The surface at issue was a patch of strand, short helix and neighbouring loops, mixing charged, polar and hydrophobic side chains, on FMN-dependent NADH:quinone oxidoreductase 3 from Pseudomonas fluorescens. The binder was a nanobody of 125 residues. All structures and binding outcomes here came from computation, not measurement.

Target sequence: MTRLLHIQCSPRLRRSASLEIAHSFIQSYRQQRPDTEVTTLDLWSLDLPELDQTAMDAKYAQLAGQPLGNAEQRAWARLQALAEPLHQADLLVLSIPLWNFSIPYKLKHFIDLVSHQGILFSFDPENSLQGLLRNKTAVAAYARGLDFSSRSSTPAPAFDFQKPYIEAWLNFIGIANQHSLIVEKTILGPDIDQASRQAAAEQAQALAQQLAARQY

Starting nanobody: QVQLQESGGGLVQAGGSLRLSCTTSGFTSNSGYGSWFRQAPGEEREFVGAIRLNDGATDYADSVEGRFTISRDNAKNTFYLQMNSLKTEDTAVYYCARATPILTSVDNAGGYDVWGQGTQVTVSS

The two are predicted to dock like this:
Amino acid sequence: MTRLLHIQCSPRLRRSASLEIAHSFIQSYRQQRPDTEVTTLDLWSLDLPELDQTAMDAKYAQLAGQPLGNAEQRAWARLQALAEPLHQADLLVLSIPLWNFSIPYKLKHFIDLVSHQGILFSFDPENSLQGLLRNKTAVAAYARGLDFSSRSSTPAPAFDFQKPYIEAWLNFIGIANQHSLIVEKTILGPDIDQASRQAAAEQAQALAQQLAARQY
Amino acid sequence: QVQLQESGGGLVQAGGSLRLSCTTSGFTSNSGYGSWFRQAPGEEREFVGAIRLNDGATDYADSVEGRFTISRDNAKNTFYLQMNSLKTEDTAVYYCARATPILTSVDNAGGYDVWGQGTQVTVSS
């Protein structure tokens, strides 16, 4: 039985390209593995806590081995609870629009809330950095409006800090088995947009069939 | 344990207004989405509009844009559909629905886990 966590990062109520591609992947995966349990974290429909002074005080007291007051204990427990779905999942699916070269601020907010020593990584000066989410697979569906191909006026090395950021974060937390699905050119007109979404959906279906055929 | 109850349906003359309410019991969160769908006799269930409960962002079907407004009162676990300038084509059973996860988009009925029983709205000419 696969436990699939979908992290939904787009604020759009409809027409989100990244969500459409993730949906194509998840539906094709579930057709091959009907017992798959899907949990979705819609970052825009959650009340994400602020990483405020109380949360930071809890973080530093925990690192120093010092006792927490009641407010700090509650703040820390909320951070742990936000990260728990990541620990429970076998397969992580992210649907991410590109915003200003990078990721939406709500995804960065979530990453900052959950990426803590003892929660998603550990650091020991003698044993270096170690991610805690081992033996998991990630699929990231990236959407961008422009053409990021090498022949375009907006090539990826100069304009795409979205995909490298997410890949680095996934490696950081221990998820080395990563796959990317990409839909581009979504603002270049309705015919180009639809063709790009269809091609990416077919790639998503093929990847889902490949991954669902593998053993646990 | 989670239940939705619509209220406010009825008979109204064309050009008139109605306000529907959808009250949630068993929920303790203002997260997620509330939406309205409608179904006329012999037709598929049709998206009317949705609200993201934590920040109030809304979206509407083209057929109702500018005439219908969705709002919420999270303290009462209730969201509303204000229907103005009603037309005979608006005659349908109106359903409210809630989802804490949305897999694809708010206009996809398959993404909603909890539905109300429906309330009849009849617009006479």
């Amino acid at each position: 039985m696969t436990r699939l966590l979908h992290i939904q990062c787009s604020p759009r109520l409809r027409r989100s390209a990244s969500l459409e591609i993730a949906h194509s992947f998840i539906q094709s995966y579930r057709q091959q593995r009907p017992d798959t349990e899907v949990t979705t974290l819609d970052l825009w429909s959650l009340d994400l806590p602020e990483l405020d002074q109380t949360a930071m005080d809890a973080k530093y007291a925990q690192l120093a081995g010092q006792p927490l007051g009641n407010a700090e204990q509650r703040a820390w427990a909320r951070l742990q609870a936000l990260a728990e779905p990541l620990h429970q999942a076998d397969l992580l699916v992210l649907s991410i629009p590109l915003w200003n070269f990078s990721i939406p601020y709500k995804l960065k907010h979530f990453i900052d809330l959950v990426s803590h020593q003892g929660i998603l990584f550990s650091f020991d000066p003698e044993n270096s950095l170690q991610g805690l989410l081992r033996n998991k697979t990630a699929v990231a569906a990236y959407a961008r409006g422009l053409d990021f191909s090498s022949r375009s006026s907006t090539p990826a090395p100069a304009f795409d800090f979205q995909k490298p950021y997410i890949e680095a974060w996934l490696n950081f937390i221990g998820i080395a088995n990563q796959h990317s699905l990409i839909v581009e050119k979504t603002i270049l007109g309705p015919d180009i947009d639809q063709a790009s979404r269809q091609a990416a959906a077919e790639q998503a279906q093929a990847l889902a069939q490949q991954l669902a055929a593998r053993q646990y | 344990q989670v239940q939705l109850q619509e209220s406010g349906g009825g008979l109204v003359q064309a050009g008139g207004s109605l306000r529907l309410s959808c009250t949630t019991s068993g929920f303790t969160s203002n997260s997620g989405y509330g939406s309205w769908f409608r179904q006329a006799p012999g037709e598929e269930r049709e998206f009317v509009g949705a609200i993201r409960l934590n920040d109030g962002a809304t979206d509407y079907a083209d057929s109702v844009e500018g005439r219908f407004t969705i709002s919420r009162d999270n303290a009462k676990n209730t969201f509303y559909l204000q229907m103005n300038s009603l037309k005979t084509e608006d005659t349908a059973v109106y359903y409210c629905a809630r989802a804490t996860p949305i897999l694809t988009s708010v206009d996809n009925a398959g993404g909603y886990d909890v539905w109300g029983q429906g309330t009849q709205v009849t617009v006479s000419s």

Numbering ran sequentially along each chain, not by an antibody scheme. Every substitution was in the binder, and each variant was built on the best design so far, the incumbent.

The first variant put threonine in place of Ser31 in CDR1, with glycine in place of Ile102 and tyrosine in place of Leu103 in CDR3. The starting nanobody had no reliable placement, so its contacts were unknown. The trio was predicted to be a large improvement and became the incumbent. Gly102's backbone hydrogen-bonded to target Ser45, Thr31 grazed target Ser45 and Asp47, and Tyr103 grazed target Thr39 and Thr40. Glycine perhaps let the loop approach closely, though no substitution was isolated.

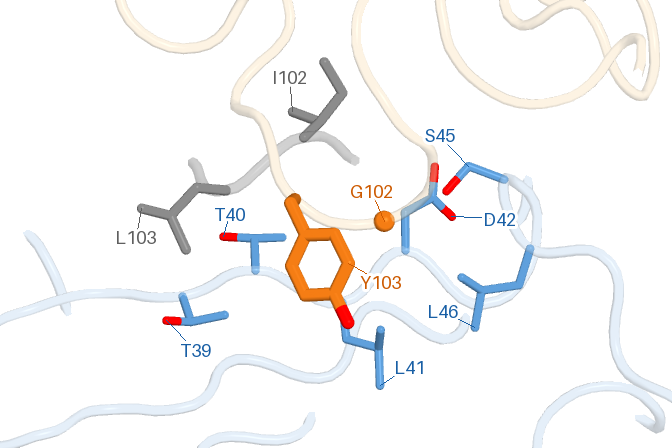
Glycine in place of Ile102 and tyrosine in place of Leu103 near target Thr40 and Ser45, with old side chains gray, new ones orange and target residues blue. Only one of the repeated predictions is pictured each time, with dashes for its possible hydrogen bonds; the text follows the consensus of the predictions, so the two can differ.

Next came valine in place of Ala57, serine in place of Thr100, aspartate in place of Asn108 and serine in place of Ala109. Only Ala57, in CDR2, had touched the target, lightly, at Pro11 and Leu13. Against the incumbent, modelled binding was far weaker. No dependable pose remained, possibly because branched valine crowded that target loop.

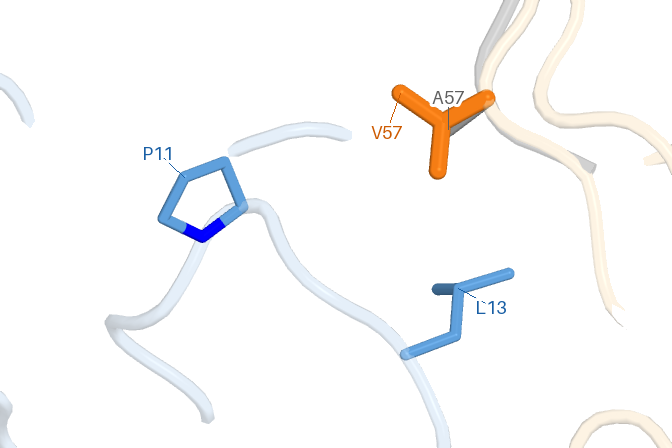
Valine in place of Ala57, with target Pro11 and Leu13.

The third variant carried tryptophan in place of Thr31, tyrosine in place of both Gly32 and Asn54, and valine in place of Tyr103. Asn54, in CDR2, had hydrogen-bonded to the backbone of target Trp44, Ser45 and Leu46; the others made glancing contacts. The computed effect on binding was a large reduction. The nanobody could not be placed reliably, suggesting too much aromatic bulk around the target helix.

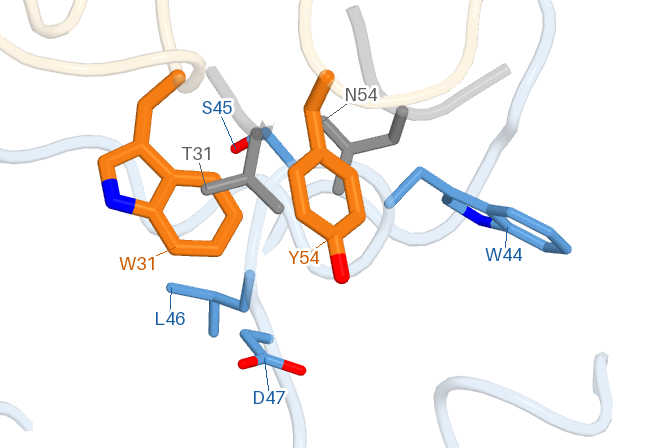
Tyrosine in place of Asn54 and tryptophan in place of Thr31, with target Trp44 through Asp47.

Serine in place of Thr31, tyrosine in place of Gly102 and leucine in place of Tyr103 revisited the first three positions, including the glycine bonded to target Ser45. With these, predicted affinity fell. Ser31 hydrogen-bonded to target Asp47, while Tyr102 lay against target Thr39 and Leu41 without the glycine's bond. Binder Glu65 also lost its salt bridge to target Arg14, so the gains apparently did not cover the losses.

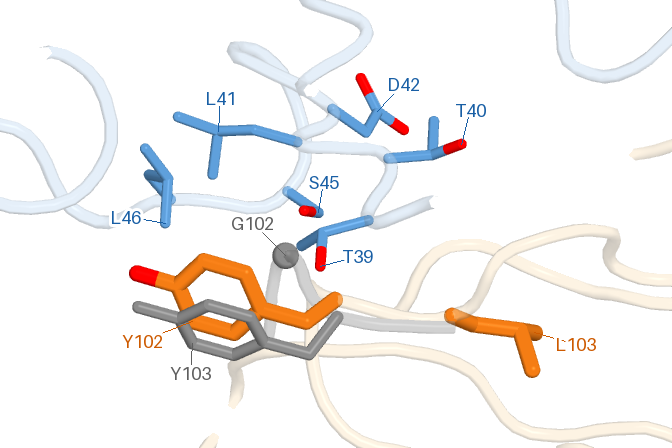
Tyrosine in place of Gly102 and leucine in place of Tyr103, with target Thr39, Thr40 and Leu41.

Another variant had serine in place of each of Thr31, Arg52 and Pro101. Arg52, in CDR2, had formed a salt bridge with the target's Asp42, bonded to its Pro11 backbone and rested against its Pro11, Trp44 and Ser45; the other two only skimmed the surface. This binder was expected to stick far worse than the incumbent. It had no credible pose, plausibly because serine lacked arginine's reach and charge.

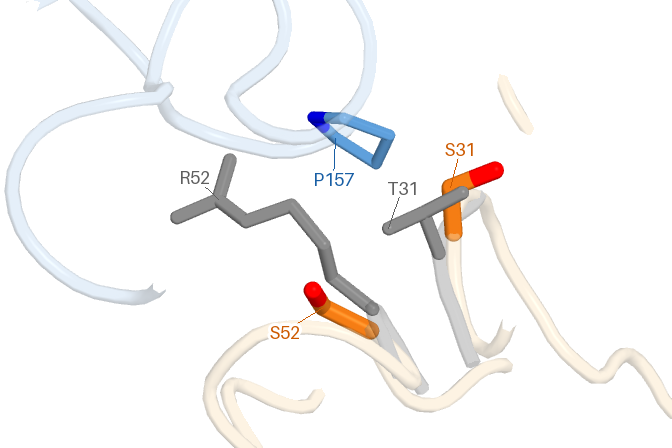
Serine in place of Arg52 and Thr31, with target Pro157.

Tyrosine in place of Gly102, the partner of target Ser45, was then tried alone. The binder ended up binding worse in the model. The ring settled on target Leu41 and Pro85, while binder Asp59 and Tyr60 lost their links to target Arg14. Accommodating a large side chain here seemed to disturb distant contacts.

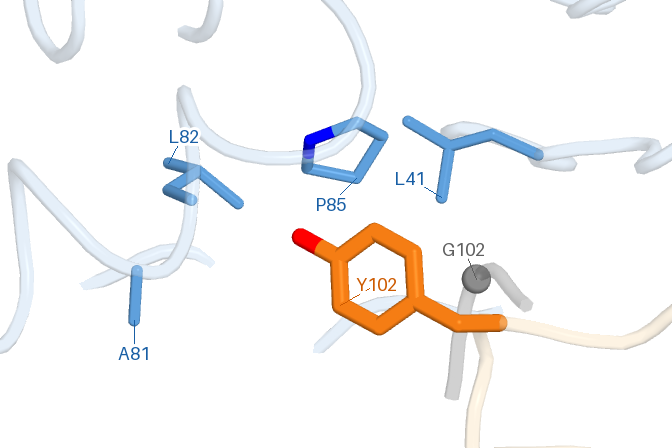
Tyrosine in place of Gly102, with target Leu41 and Pro85.

The seventh variant combined glutamine in place of Thr31, histidine in place of Tyr33 and tyrosine in place of Arg52. Both Tyr33 and Arg52 had engaged target Asp42. The combination was predicted to be a major setback. No trustworthy pose emerged, perhaps because that carboxylate's hydrogen-bond partner and its countercharge were replaced together.

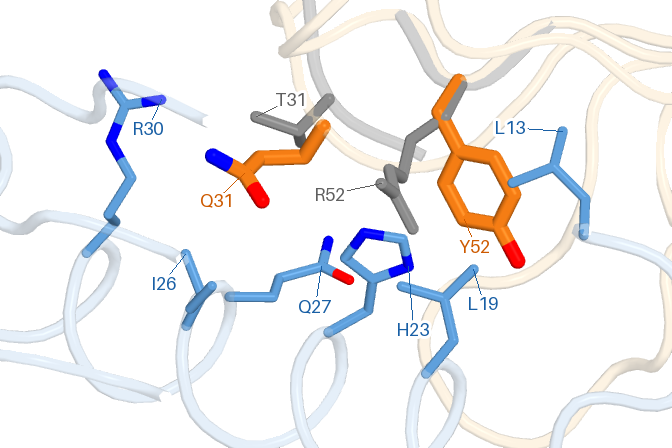
Tyrosine in place of Arg52 and glutamine in place of Thr31, with target Leu13, Leu19 and His23.

Lysine in place of Thr31, glycine in place of Ala57, serine in place of Thr100 and aspartate in place of Gly102 followed. Among these, only Gly102, bonded to target Ser45, had made more than light contact. Compared with the incumbent, computed binding was much weaker. Placement became uncertain; an aspartate near target Asp42 might have been repelled, or simply too large.

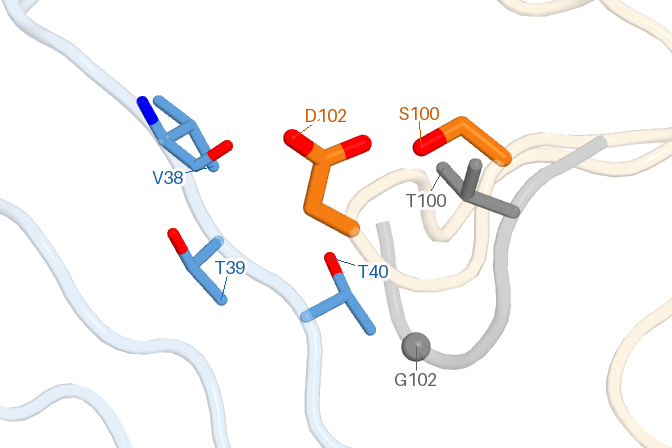
Aspartate in place of Gly102 and serine in place of Thr100, with target Val38 through Thr40.

The ninth variant put lysine in place of both Thr31 and Ala99, and aspartate in place of Gly111. Thr31 had brushed target Ser45 and Asp47, while the others had no lasting contact. The predicted effect was neutral, and the incumbent stayed. None of the new residues steadily touched the target. The pose shifted, trading binder Glu65's salt bridge with target Arg14 for one between binder Asp62 and target Arg15, perhaps an even exchange.

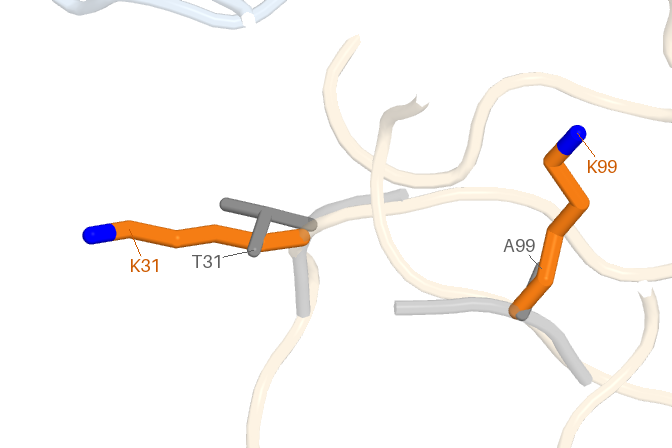
Lysine in place of Thr31 and Ala99, with no target residue near enough to draw.

Serine in place of Thr104 removed a methyl group from a CDR3 residue that just reached target Thr40. Predicted affinity rose slightly, making this the incumbent. Serine kept the same faint contact, which left the gain unexplained.

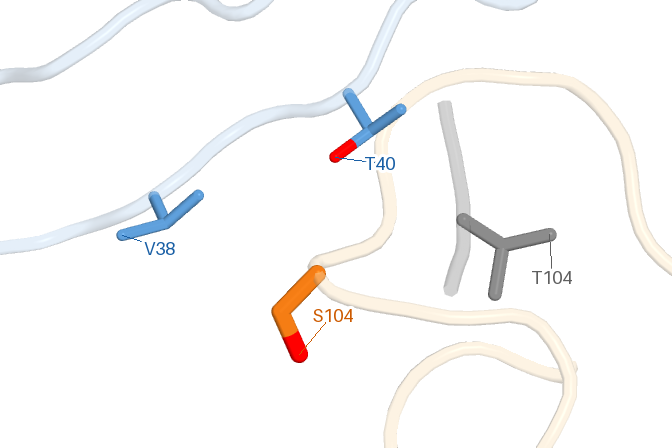
Serine in place of Thr104, with target Val38 and Thr40.

Valine in place of Asp107 removed a CDR3 charge that had no steady target partner. The resulting binder was modelled as sticking worse. Valine found no partner either, but contacts elsewhere rearranged, with binder Tyr33 leaving target Ser45 and binder Pro101 leaving target Leu46. An indirect effect on loop shape was possible.

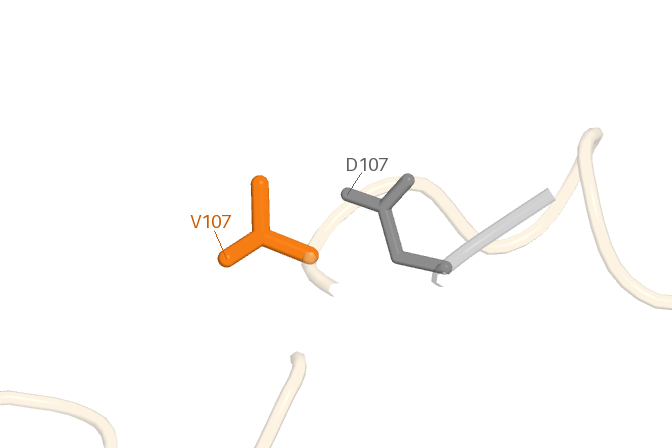
Valine in place of Asp107, with no target residue near enough to draw.

Then came threonine in place of Ser104, isoleucine in place of Val106 and proline in place of Ala109. Only Ser104 had reached the target, at Thr40. This binder ended up with about the same computed binding and was not kept. Binder Thr104 and Gly102 gained backbone bonds to target Thr40 and Asp42 respectively, showing that added contacts need not bring a predicted gain.

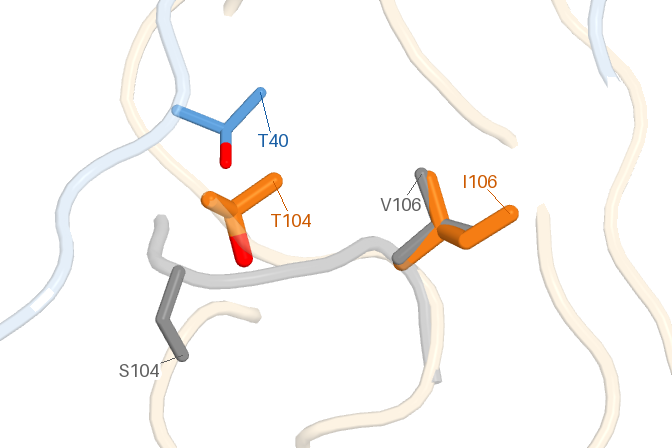
Threonine in place of Ser104 and isoleucine in place of Val106, with target Thr40.

Threonine in place of Ser104 and isoleucine in place of Val106 recurred, now with aspartate in place of Asn108 and serine in place of Gly111, two residues without stable target contacts. The set was predicted to be an improvement and became the incumbent. Thr104 grazed target Val38 and Thr40, and the other three still had no steady partner. Binder Tyr103 gained packing against target Thr40 and Asp42, and binder Tyr33 against target Leu13, although some links to target Arg14 disappeared. Comparison with the preceding variant suggested an indirect benefit from position 108 or 111, or from omitting the proline.

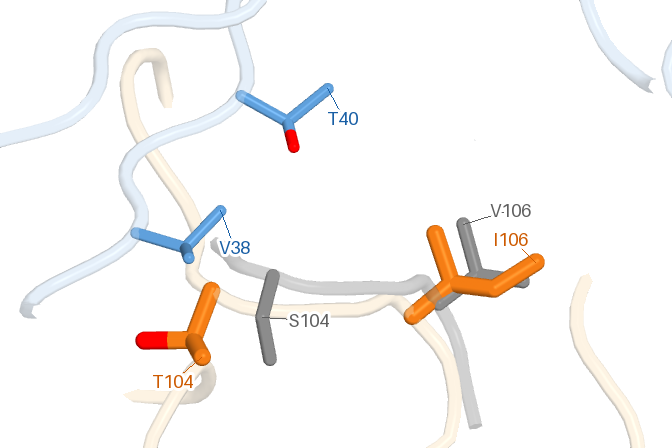
Threonine in place of Ser104 and isoleucine in place of Val106, with target Val38 and Thr40.

The fourteenth variant had histidine in place of Asn54, tyrosine in place of Pro101, methionine in place of Gly102 and valine in place of Thr104. Asn54 had bonded to the backbone of target Trp44 and Leu46, Pro101 had leaned on that leucine, and the others had skimmed the target strand. The modelled effect was a steep reduction in binding. His54 lay against target Ser45 and Asp47 without those bonds, while the new CDR3 residues engaged the strand. That packing possibly could not replace asparagine's precise hydrogen bonding.

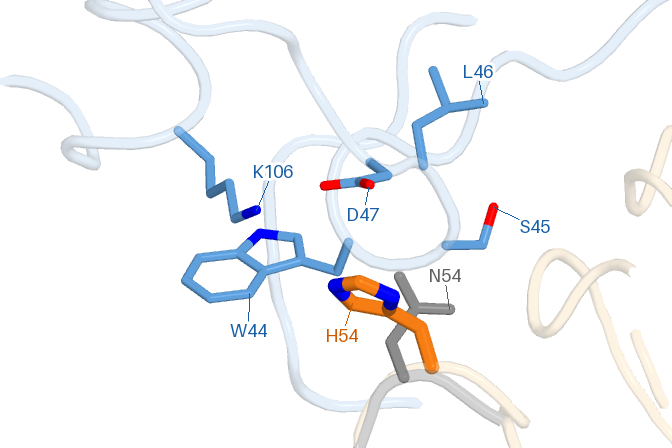
Histidine in place of Asn54, with target Trp44 through Asp47.

Arginine in place of Thr31, aspartate in place of Gly102, leucine in place of Tyr103 and valine in place of Ile106 came next. Thr31 had rested on target Asp47, and Tyr103 on target Thr40 and Asp42. With these changes, expected affinity fell sharply. Arg31 lay on target Ser45 and Leu46, and Val106 reached target Leu13 and Arg14. Leu103 kept a backbone bond to target Thr40 but lacked the ring's packing, a possible cause alongside the loss of glycine.

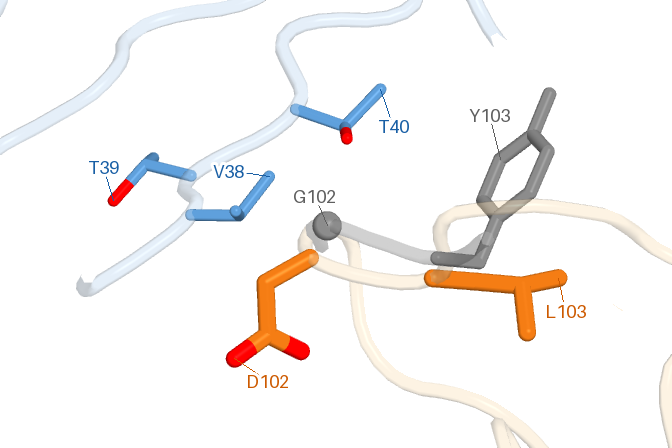
Leucine in place of Tyr103 and aspartate in place of Gly102, with target Val38 through Thr40.

Another variant placed tyrosine in place of Thr31, glutamine in place of Gly32 and histidine in place of Gly102. Gly32 had shared a backbone-to-backbone bond with target Ser45. This binder was predicted to stick less well. Gln32 hydrogen-bonded to target Ser45 and His102 to target Thr39, but Tyr31 had no steady contact and binder Asn54 lost its bond to target Leu46. Filling the glycine positions may have spoiled a close fit.

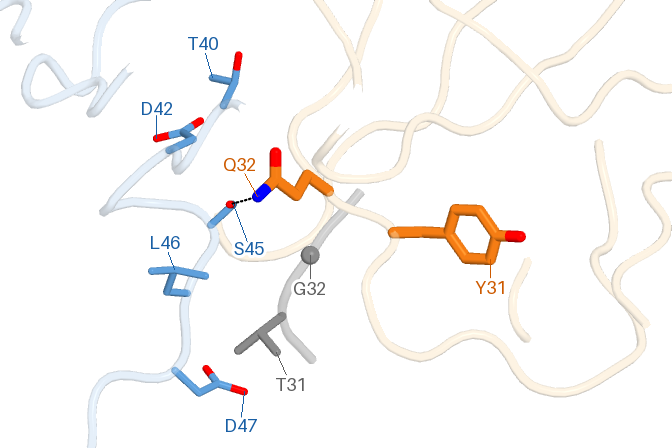
Glutamine in place of Gly32 and tyrosine in place of Thr31, with target Ser45 and Asp47.

Tyrosine in place of Gly32, lysine in place of Arg52 and threonine in place of Tyr103 altered partners of target Ser45, Asp42 and Thr40 respectively. The binder ended up binding far worse by prediction. No convincing pose survived, so keeping a positive charge at position 52 was insufficient in this combination.

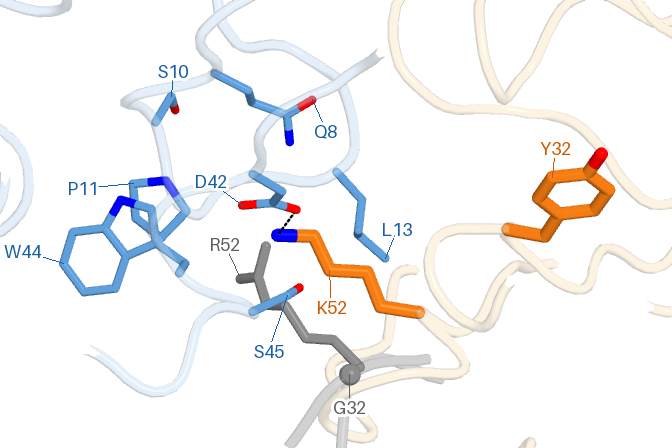
Lysine in place of Arg52 and tyrosine in place of Gly32, with target Pro11, Asp42 and Ser45.

The best design was the thirteenth variant, with a confidently modelled interface and far better predicted binding than the start. It carried forward Thr31, Gly102, Tyr103, Ile106, Asp108 and Ser111, with position 104 back at threonine.

Final sequence: QVQLQESGGGLVQAGGSLRLSCTTSGFTSNTGYGSWFRQAPGEEREFVGAIRLNDGATDYADSVEGRFTISRDNAKNTFYLQMNSLKTEDTAVYYCARATPGYTSIDDAGSYDVWGQGTQVTVSS

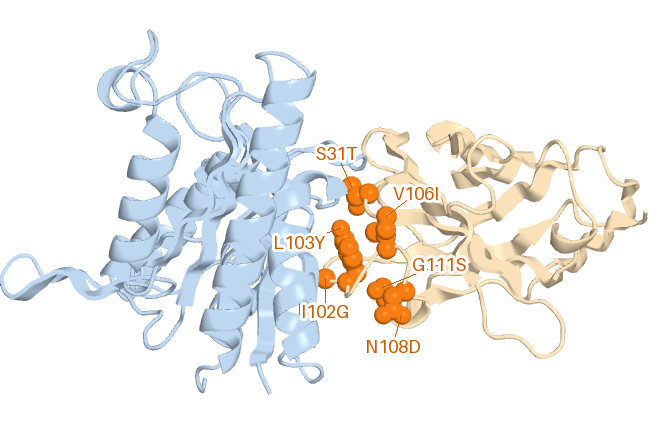
The final complex, with the target pale blue, the binder pale orange and side chains differing from the start as orange spheres.

The predictions favored arginine at binder position 52 and tyrosine at 33 around target Asp42, and asparagine at 54 for the target backbone at Trp44 and Leu46. They favored glycine at 32 and 102, and tyrosine at 103, pairing its backbone with target Thr40. At the edges, binder Thr31, Ala57 and Pro101 met target Asp47, Leu13 and Leu46 respectively, and framework Glu65 paired with target Arg14. They disfavored bulk at the glycines, replacing Arg52 or Asn54, and valine in place of Asp107 despite its lack of contact. Most of these preferences were inferred from grouped substitutions; only the penalties for tyrosine at 102 and valine at 107 were isolated.